The target is a chemotaxis phosphatase CheX-like domain-containing protein from a Halobacteriovoraceae bacterium, possibly just one domain of it: MSGELDTKKLKEEIRNVSLRRIKNHACEDSIVLEEANELEGDKSAVGQWLSLIFVASSAVKMSFKAYYYTTDANYFTSKALGLDSVDGVSKDQVDDFIKEFCNLVAGAIKESFELVGTKSLISLPLVTRGQDYVFFEVKETESNPEVLTDIWDLTLNDHTITCRIVFEIWDKEAMNKIDLLAFGAEDEDDGDIDFF

The starting binder is a nanobody of 114 residues: QVQLVESGGGLVQVGGSLRLSCVVSGSVSNLYLMGWYRQAPGKRREMVADINYRGTANYAGSVKGRFTISRDNAKKTSYLQMNNVKPEDTGVYYCRLSAMRNYWGQGTQVTVSS

Structure prediction before any mutation:
């Protein structure tokens, strides 16, 4: 079984998807991926706000969360709008920016699952308070999934959005196929996956 | 409600050019990604190009240097300029809008003939 090896690579690819999407969405190539500062007791409070989105199939259940403070999100949003300052950035524009970021990341991950034949559903993105606890719940009649979690920062000039993912793997064979295929294929220059 | 209407498809000779347009109607946020996908018979839908709000474009490798995507934010319109078309460019071209959800047009047929 290669799940242990695949899980590290899967986490890295998901982080890279989030980086590529935020760079394009914020129109900023200088955004960097950093390790999150994991303080015990502070993980549920990594931001004032939380934007979340779910992807689910028979093989995997995933939640992607973007945590942010209003000041940081204003900065990213101002860059997406091509503004020289955060003046004039509205709450609605920030919400639209963050929700669309979540949709872009989850959509890319969903498309990678569907490349290996797993039909998936994607929720709409939702914004709530950063301290709200939201997750998939699994009852005792199901097999035990392997659960992967990760948390990382996307940073632009000292402004940060913190990303968190929870991945429940219900079908490891399907997961091994995903790791062997070009995860995030929509961005590959020669990665025309050739969907024959 | 949001609607996407493609136009500009049709028959084009190998080596020729064609320009597709997609107009967005309805209320959308200002921060949206526009794109074009295509589907040949018996194949799955594939990305051709996309373009962000400020005009940064990305292309599939098979169309780089031949196709150009652009957008007019005031008109809520994207354009796909297809130059030096090849038989493998034949298919139904779909406009895509990513604005907190994914919207798709009904598609426009492009047929490349020799």
């Amino acid at each position: 079984m290669s799940g242990e090896l695949d899980t590290k690579k899967l986490k890295e690819e998901i982080r890279n998807v989030s980086l590529r999407r935020i760079k394009n969405h914020a129109c900023e190539d200088s955004i960097v991926l950093e390790e999150a500062n994991e303080l015990e007791g502070d993980k549920s409070a990594v931001g004032q706000w939380l934007s979340l989105i779910f992807v689910a199939s028979s093989a995997v259940k995933m939640s992607f969360k973007a945590y942010y403070y209003t000041t940081d999100a204003n900065y990213f949003t101002s860059k997406a709008l091509g503004l020289d300052s955060v003046d004039g950035v509205s709450k609605d524009q920030v919400d639209d920016f963050i929700k669309e970021f979540c949709n872009l990341v989850a959509g890319a991950i969903k498309e990678s699952f569907e490349l290996v034949g797993t039909k998936s559903l994607i929720s709409l993105p939702l914004v709530t308070r950063g301290q709200d606890y939201v997750f998939f719940e699994v009852k005792e009649t199901e097999s035990n999934p392997e659960v992967l979690t990760d948390i990382w920062d996307l940073t632009l000039n000292d402004h940060t959005i913190t990303c968190r993912i929870v991945f429940e793997i219900w079908d490891k064979e399907a997961m091994n196929k995903i790791d062997l295929l070009a995860f995030g294929a929509e961005d590959e220059d020669d990665g025309d996956i050739d969907f024959f | 409600q949001v609607q996407l209407v493609e136009s500009g498809g049709g028959l084009v000779q190998v080596g020729g050019s064609l320009r597709l347009s997609c107009v967005v109607s309805g209320s959308v946020s200002n921060l949206y990604l526009m794109g074009w996908y295509r589907q040949a018979p018996g194949k799955r839908r594939e990305m051709v190009a996309d373009i962000n709000y400020r005009g940064t474009a990305n292309y599939a490798g098979s169309v780089k240097g031949r196709f150009t995507i652009s957008r007019d934010n005031a008109k809520k319109t994207s354009y796909l300029q297809m130059n030096n078309v090849k038989p493998e460019d034949t298919g139904v071209y779909y406009c895509r809008l990513s604005a907190m959800r994914n919207y798709w047009g009904q598609g426009t047929q492009v047929t490349v003939s020799s």

Numbering runs sequentially along each chain, without antibody conventions. All structures and binding effects here are computed estimates that experiments would have to confirm.

The site combines helices and loops. In the binder's CDR1, L31 rests on target A80, L81 and F97. In CDR2, N52 hydrogen-bonds to target N24, Y53 lies against target L81, and R54 bonds to the backbone of target K79. In CDR3, S98 and the M100 backbone hydrogen-bond to target E100, while R101 touches target L124. Each candidate is compared with the parent sequence, meaning the best design so far.

What does Y53D do in the binder's CDR2?

Result: predicted affinity falls sharply. The parent's tyrosine lies against target L81, whereas the candidate cannot be placed reliably on the target. A short, charged aspartate is probably a poor partner for that nonpolar side chain.

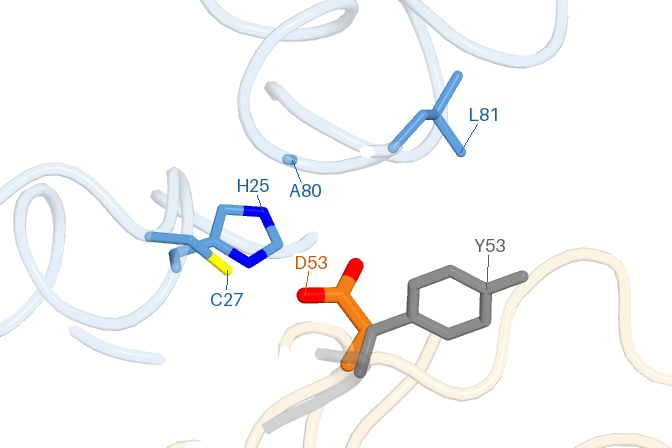
Y53D laid onto the parent's pose near target H25, C27, A80 and L81, with the old side chain gray, the new one orange and target residues blue. Only one of the repeated predictions is pictured each time, with dashes for its possible hydrogen bonds; the text follows the consensus of the predictions, so the two can differ.

How does M100Y fare in CDR3?

Result: the candidate is a poorer predicted binder. The methionine touches target D96 and K99, and its backbone bonds to target E100. With tyrosine, the binding arrangement becomes uncertain. A rigid ring may fit less easily here than a flexible chain.

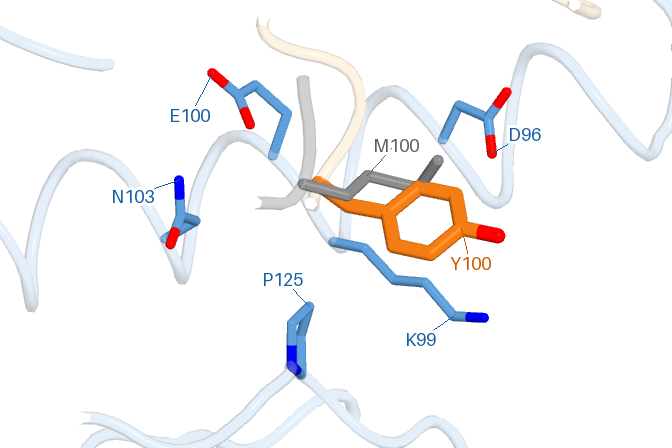
M100Y with target D96, K99, E100, N103 and P125.

What about R101G, next along CDR3?

Result: predicted affinity rises. Glycine keeps only a trace of the arginine's contact with target L124, but the nanobody repositions. Its L33 backbone now bonds to target E100, and its Y37 and R96 meet F196, the target's last residue. Removing a long side chain may make room for this arrangement. R101G enters the parent sequence.

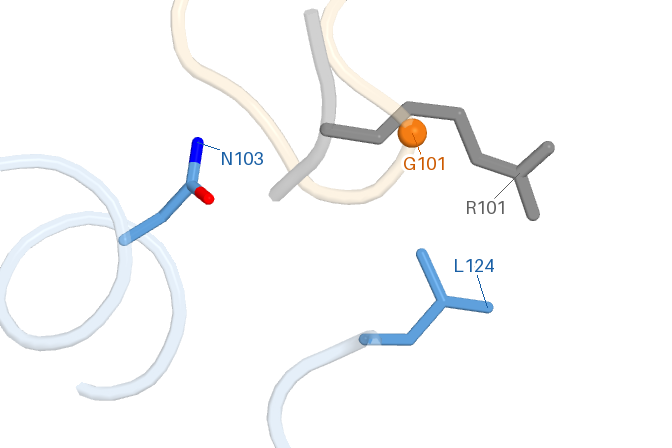
R101G beside target N103 and L124.

How does the binder respond to Y53W?

Result: it becomes a poorer predicted binder. Where tyrosine sits against target L81, tryptophan only grazes target A80 and L81. The nanobody moves, losing the backbone hydrogen bonds from its L33 to target E100 and from its S98 to target N103. The larger ring seems to fit less well, despite being aromatic too.

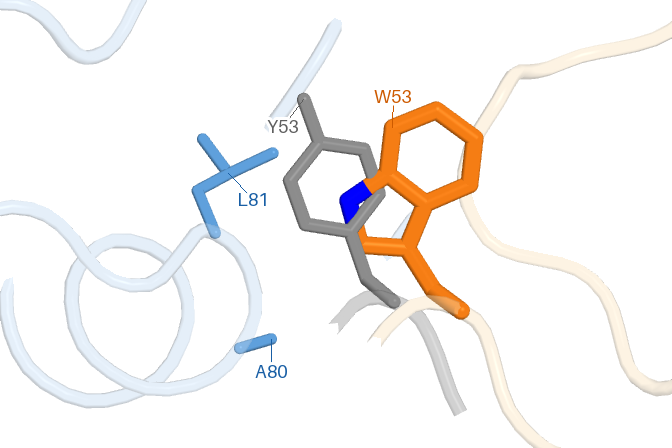
Y53W beside target A80 and L81.

What follows from D50H+R96K, in CDR2 and CDR3?

Result: predicted affinity drops. Binder position 50 trades contact with target F195 for F196, and lysine at 96 touches target F196 as arginine does. These contacts do not explain the loss, and this candidate cannot separate the two replacements.

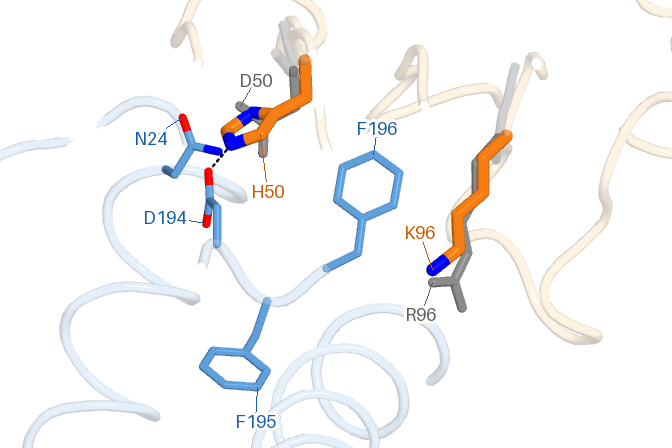
D50H+R96K with target N24, D194, F195 and F196.

Where does A99S+M100N in CDR3 lead?

Result: to a poorer predicted binder. Serine, like alanine, makes only faint contact around target E100. The methionine, which in this parent leans on target P125, becomes an asparagine that just brushes target D96. Lost nonpolar contact may contribute, though either replacement could be responsible.

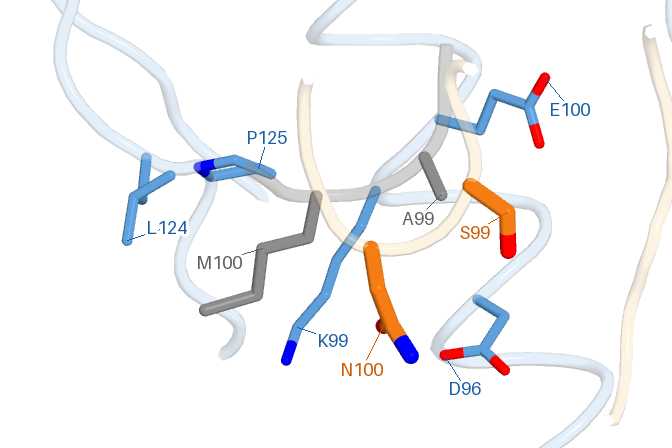
A99S+M100N with target D96, K99, E100, L124 and P125.

What happens with G101P in CDR3?

Result: the candidate is a better predicted binder. Glycine hardly reaches target L124, while proline settles against target N103. Binder Y32 and A99 close in on target E100, and the backbone hydrogen bond to that residue passes from binder L33 to Y32. Proline may help by stiffening the loop while offering a compact contact surface. G101P is carried forward.

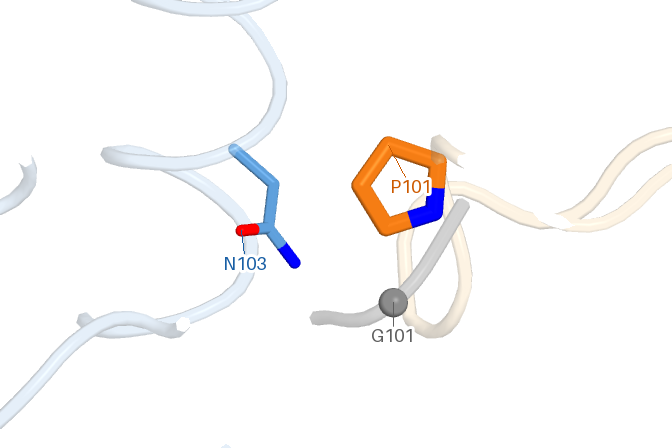
G101P beside target N103, with the old binder laid onto the new pose.

How does Y53R+P101G compare?

Result: predicted affinity falls steeply. The parent's Y53 covers target A80 and L81, and its P101 meets target N103, but the candidate has no dependable placement. It puts a charge by a nonpolar patch and also undoes the favorable proline, so both replacements may contribute.

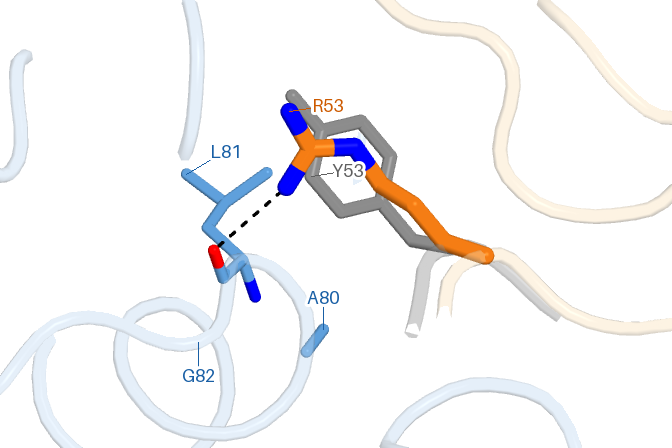
The Y53R replacement near target A80, L81 and G82.

What does R96K do on its own?

Result: it gives a much poorer predicted binder. The arginine only skims target F196, yet with lysine the model finds no convincing complex. So faint a contact does not explain the loss. Positive charge alone is evidently insufficient, and arginine's flat, hydrogen-bonding tip may matter.

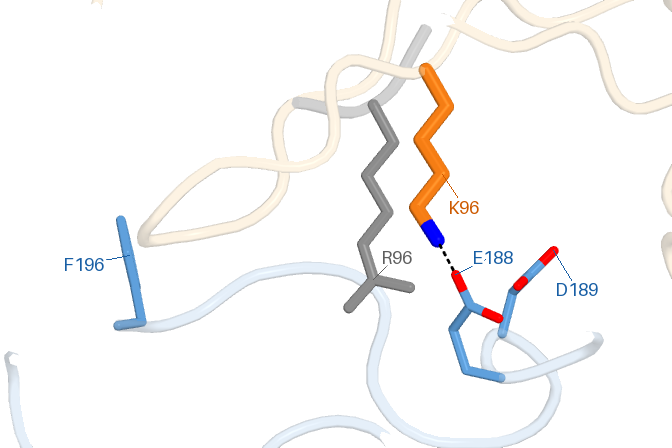
R96K near target E188, D189 and F196.

What comes of D50F+N58G in CDR2?

Result: predicted affinity is far lower. In the parent, both residues hydrogen-bond to target N24. Phenylalanine instead lies against target I193 and F196, and glycine makes no lasting contact. The nanobody slides: its S29 and L31 gain target D96, but its N30 leaves target Q93 and D96, and its Y32 leaves target H25. The new contacts apparently cannot repay the losses, whichever replacement causes them.

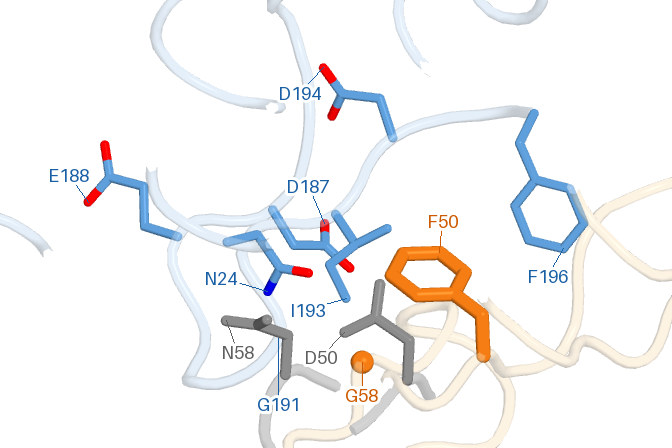
D50F+N58G with nearby target residues including N24, I193, D194 and F196.

What is the effect of Y32F+D50H, in CDR1 and CDR2?

Result: predicted affinity rises. Phenylalanine gives up tyrosine's hydrogen bond to the backbone of target Q93, but still nestles among target H25, A80, L81, D96, F97 and E100, keeping its backbone bond to the last. Histidine exchanges aspartate's bond to target N24 for one to the backbone of target D194, and rests on target I193 and F196. Binder M47 also gains target I193.

A ring that can hydrogen-bond plausibly suits the target's tail, although neither replacement is tested alone. The earlier loss with D50H may have come from its partner, R96K. Y32F and D50H both join the parent sequence.

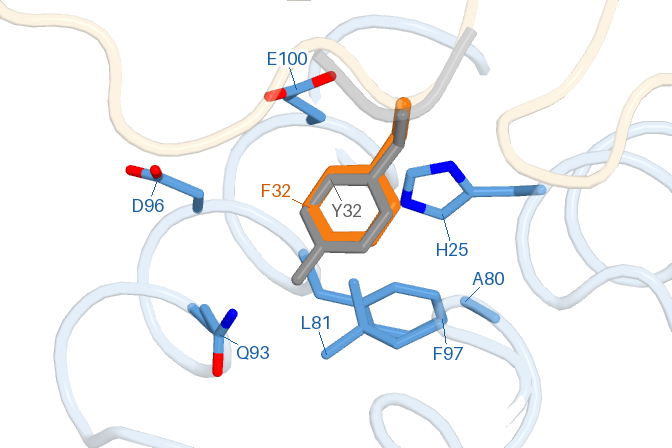
The Y32F replacement among target H25, A80, L81, Q93, D96, F97 and E100.

How does N30I+H50M, in the same two loops, turn out?

Result: the candidate is a far poorer predicted binder. Isoleucine reaches target L81 and Q93, where asparagine makes only light contacts, but methionine keeps none of histidine's hold on the tail. Binder Y37 gains a bond to target D194. However, binder F32 loses its backbone bond to target E100, binder R44 leaves target L115, and binder N102 releases the backbone of target I122. The disruption is widespread and cannot be pinned on one replacement.

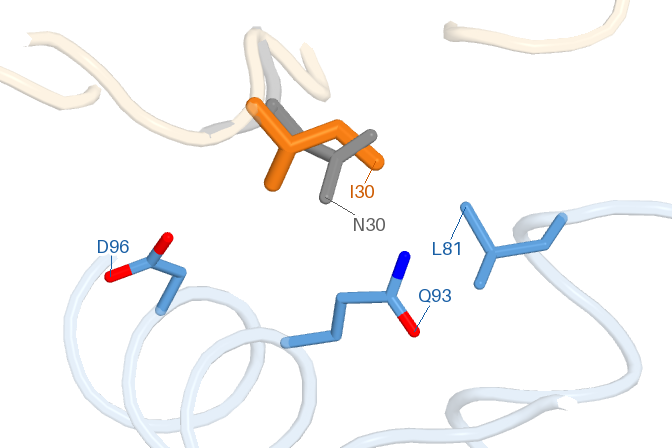
The N30I replacement near target L81, Q93 and D96.

What about T56R+R96K, in CDR2 and CDR3?

Result: predicted affinity falls a long way, and the complex can no longer be modelled with confidence. In the parent, T56 just grazes target N24, while R96 rests on target F196 and bonds to its backbone. The outcome fits the earlier loss with R96K, but leaves the share of T56R open.

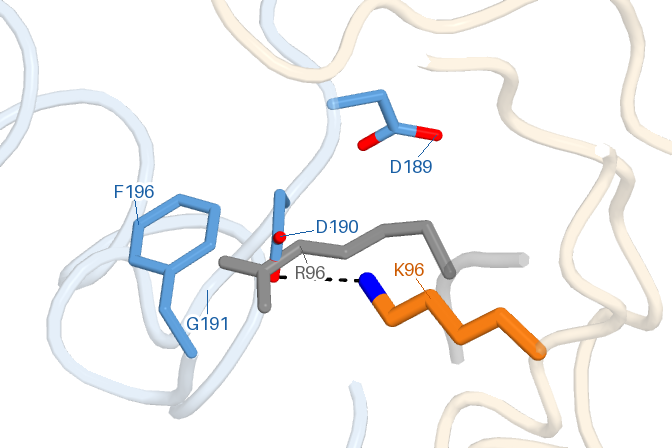
The R96K replacement near target D189, D190, G191 and F196.

And T56R by itself?

Result: this is a much poorer predicted binder. Arginine replaces threonine's faint touch on target N24 with a salt bridge to target D29, and binder Y37 gains contact with target F196. The contacts do not account for the loss, a reminder that a new salt bridge is no guarantee of improvement.

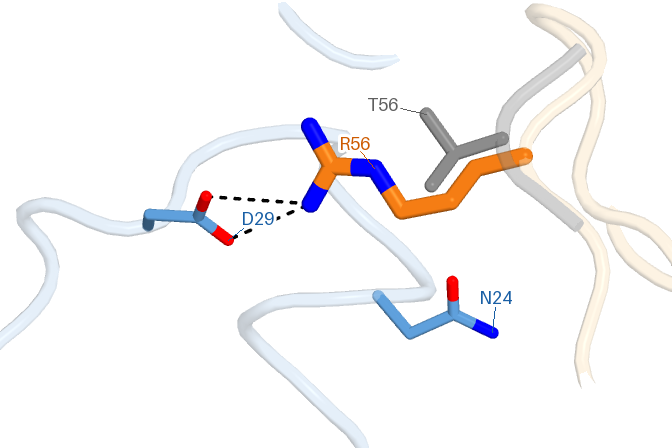
T56R with target N24 and D29.

What does Y53I+R54T do to CDR2?

Result: predicted affinity drops sharply, with no trustworthy placement for the candidate. The parent's Y53 meets target L81, and its R54 stretches across target C27, A80, L81 and G82 to bond with the backbone of target K79. The shorter, branched side chains probably cannot span this surface, though their separate effects are unknown.

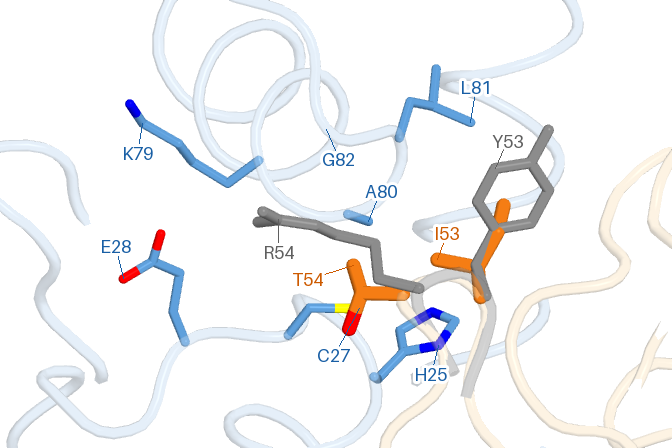
Y53I+R54T laid onto the parent's pose near target C27, K79, A80, L81 and G82.

The best design overall is the candidate from Y32F+D50H, which differs from the start by Y32F+D50H+R101P. It is a far better predicted binder than the starting nanobody, and its interface is modelled with confidence.

Its sequence is: QVQLVESGGGLVQVGGSLRLSCVVSGSVSNLFLMGWYRQAPGKRREMVAHINYRGTANYAGSVKGRFTISRDNAKKTSYLQMNNVKPEDTGVYYCRLSAMPNYWGQGTQVTVSS

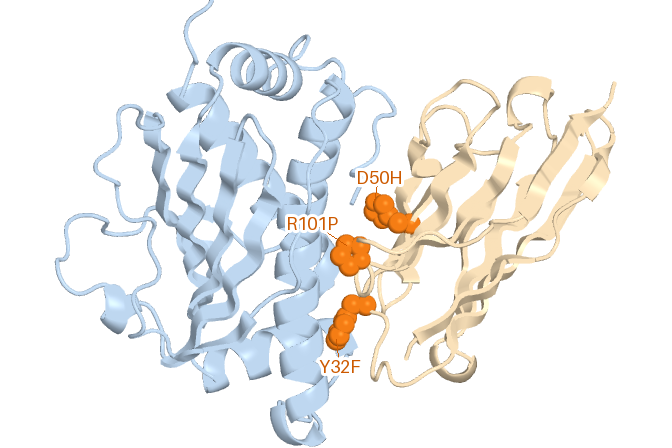
The final complex, with the target pale blue, the binder pale orange and the side chains that differ from the start as orange spheres.

For this target, the predictions favor a binder that covers the helical patch around target A80, L81 and F97 while also holding the C-terminal tail. On the patch, they favor an aromatic ring at binder position 32, tyrosine at 53, and the long arginine at 54 reaching the backbone of target K79. Hydrogen bonds from binder N52 to target N24, and from binder S98 and the F32 backbone to target E100, support this arrangement.

At the tail, target I193 to F196, the favored design combines nonpolar contact from binder L33 and M47 with hydrogen bonds to the target backbone from binder Y37, H50 and R96. At binder position 101, beside target N103, compact proline does better than glycine, which does better than arginine.

The predictions argue against aspartate or tryptophan at binder position 53, arginine at 56, lysine at 96 and tyrosine at 100. Purely nonpolar side chains at 50 also fare badly, though they are tested only alongside other replacements.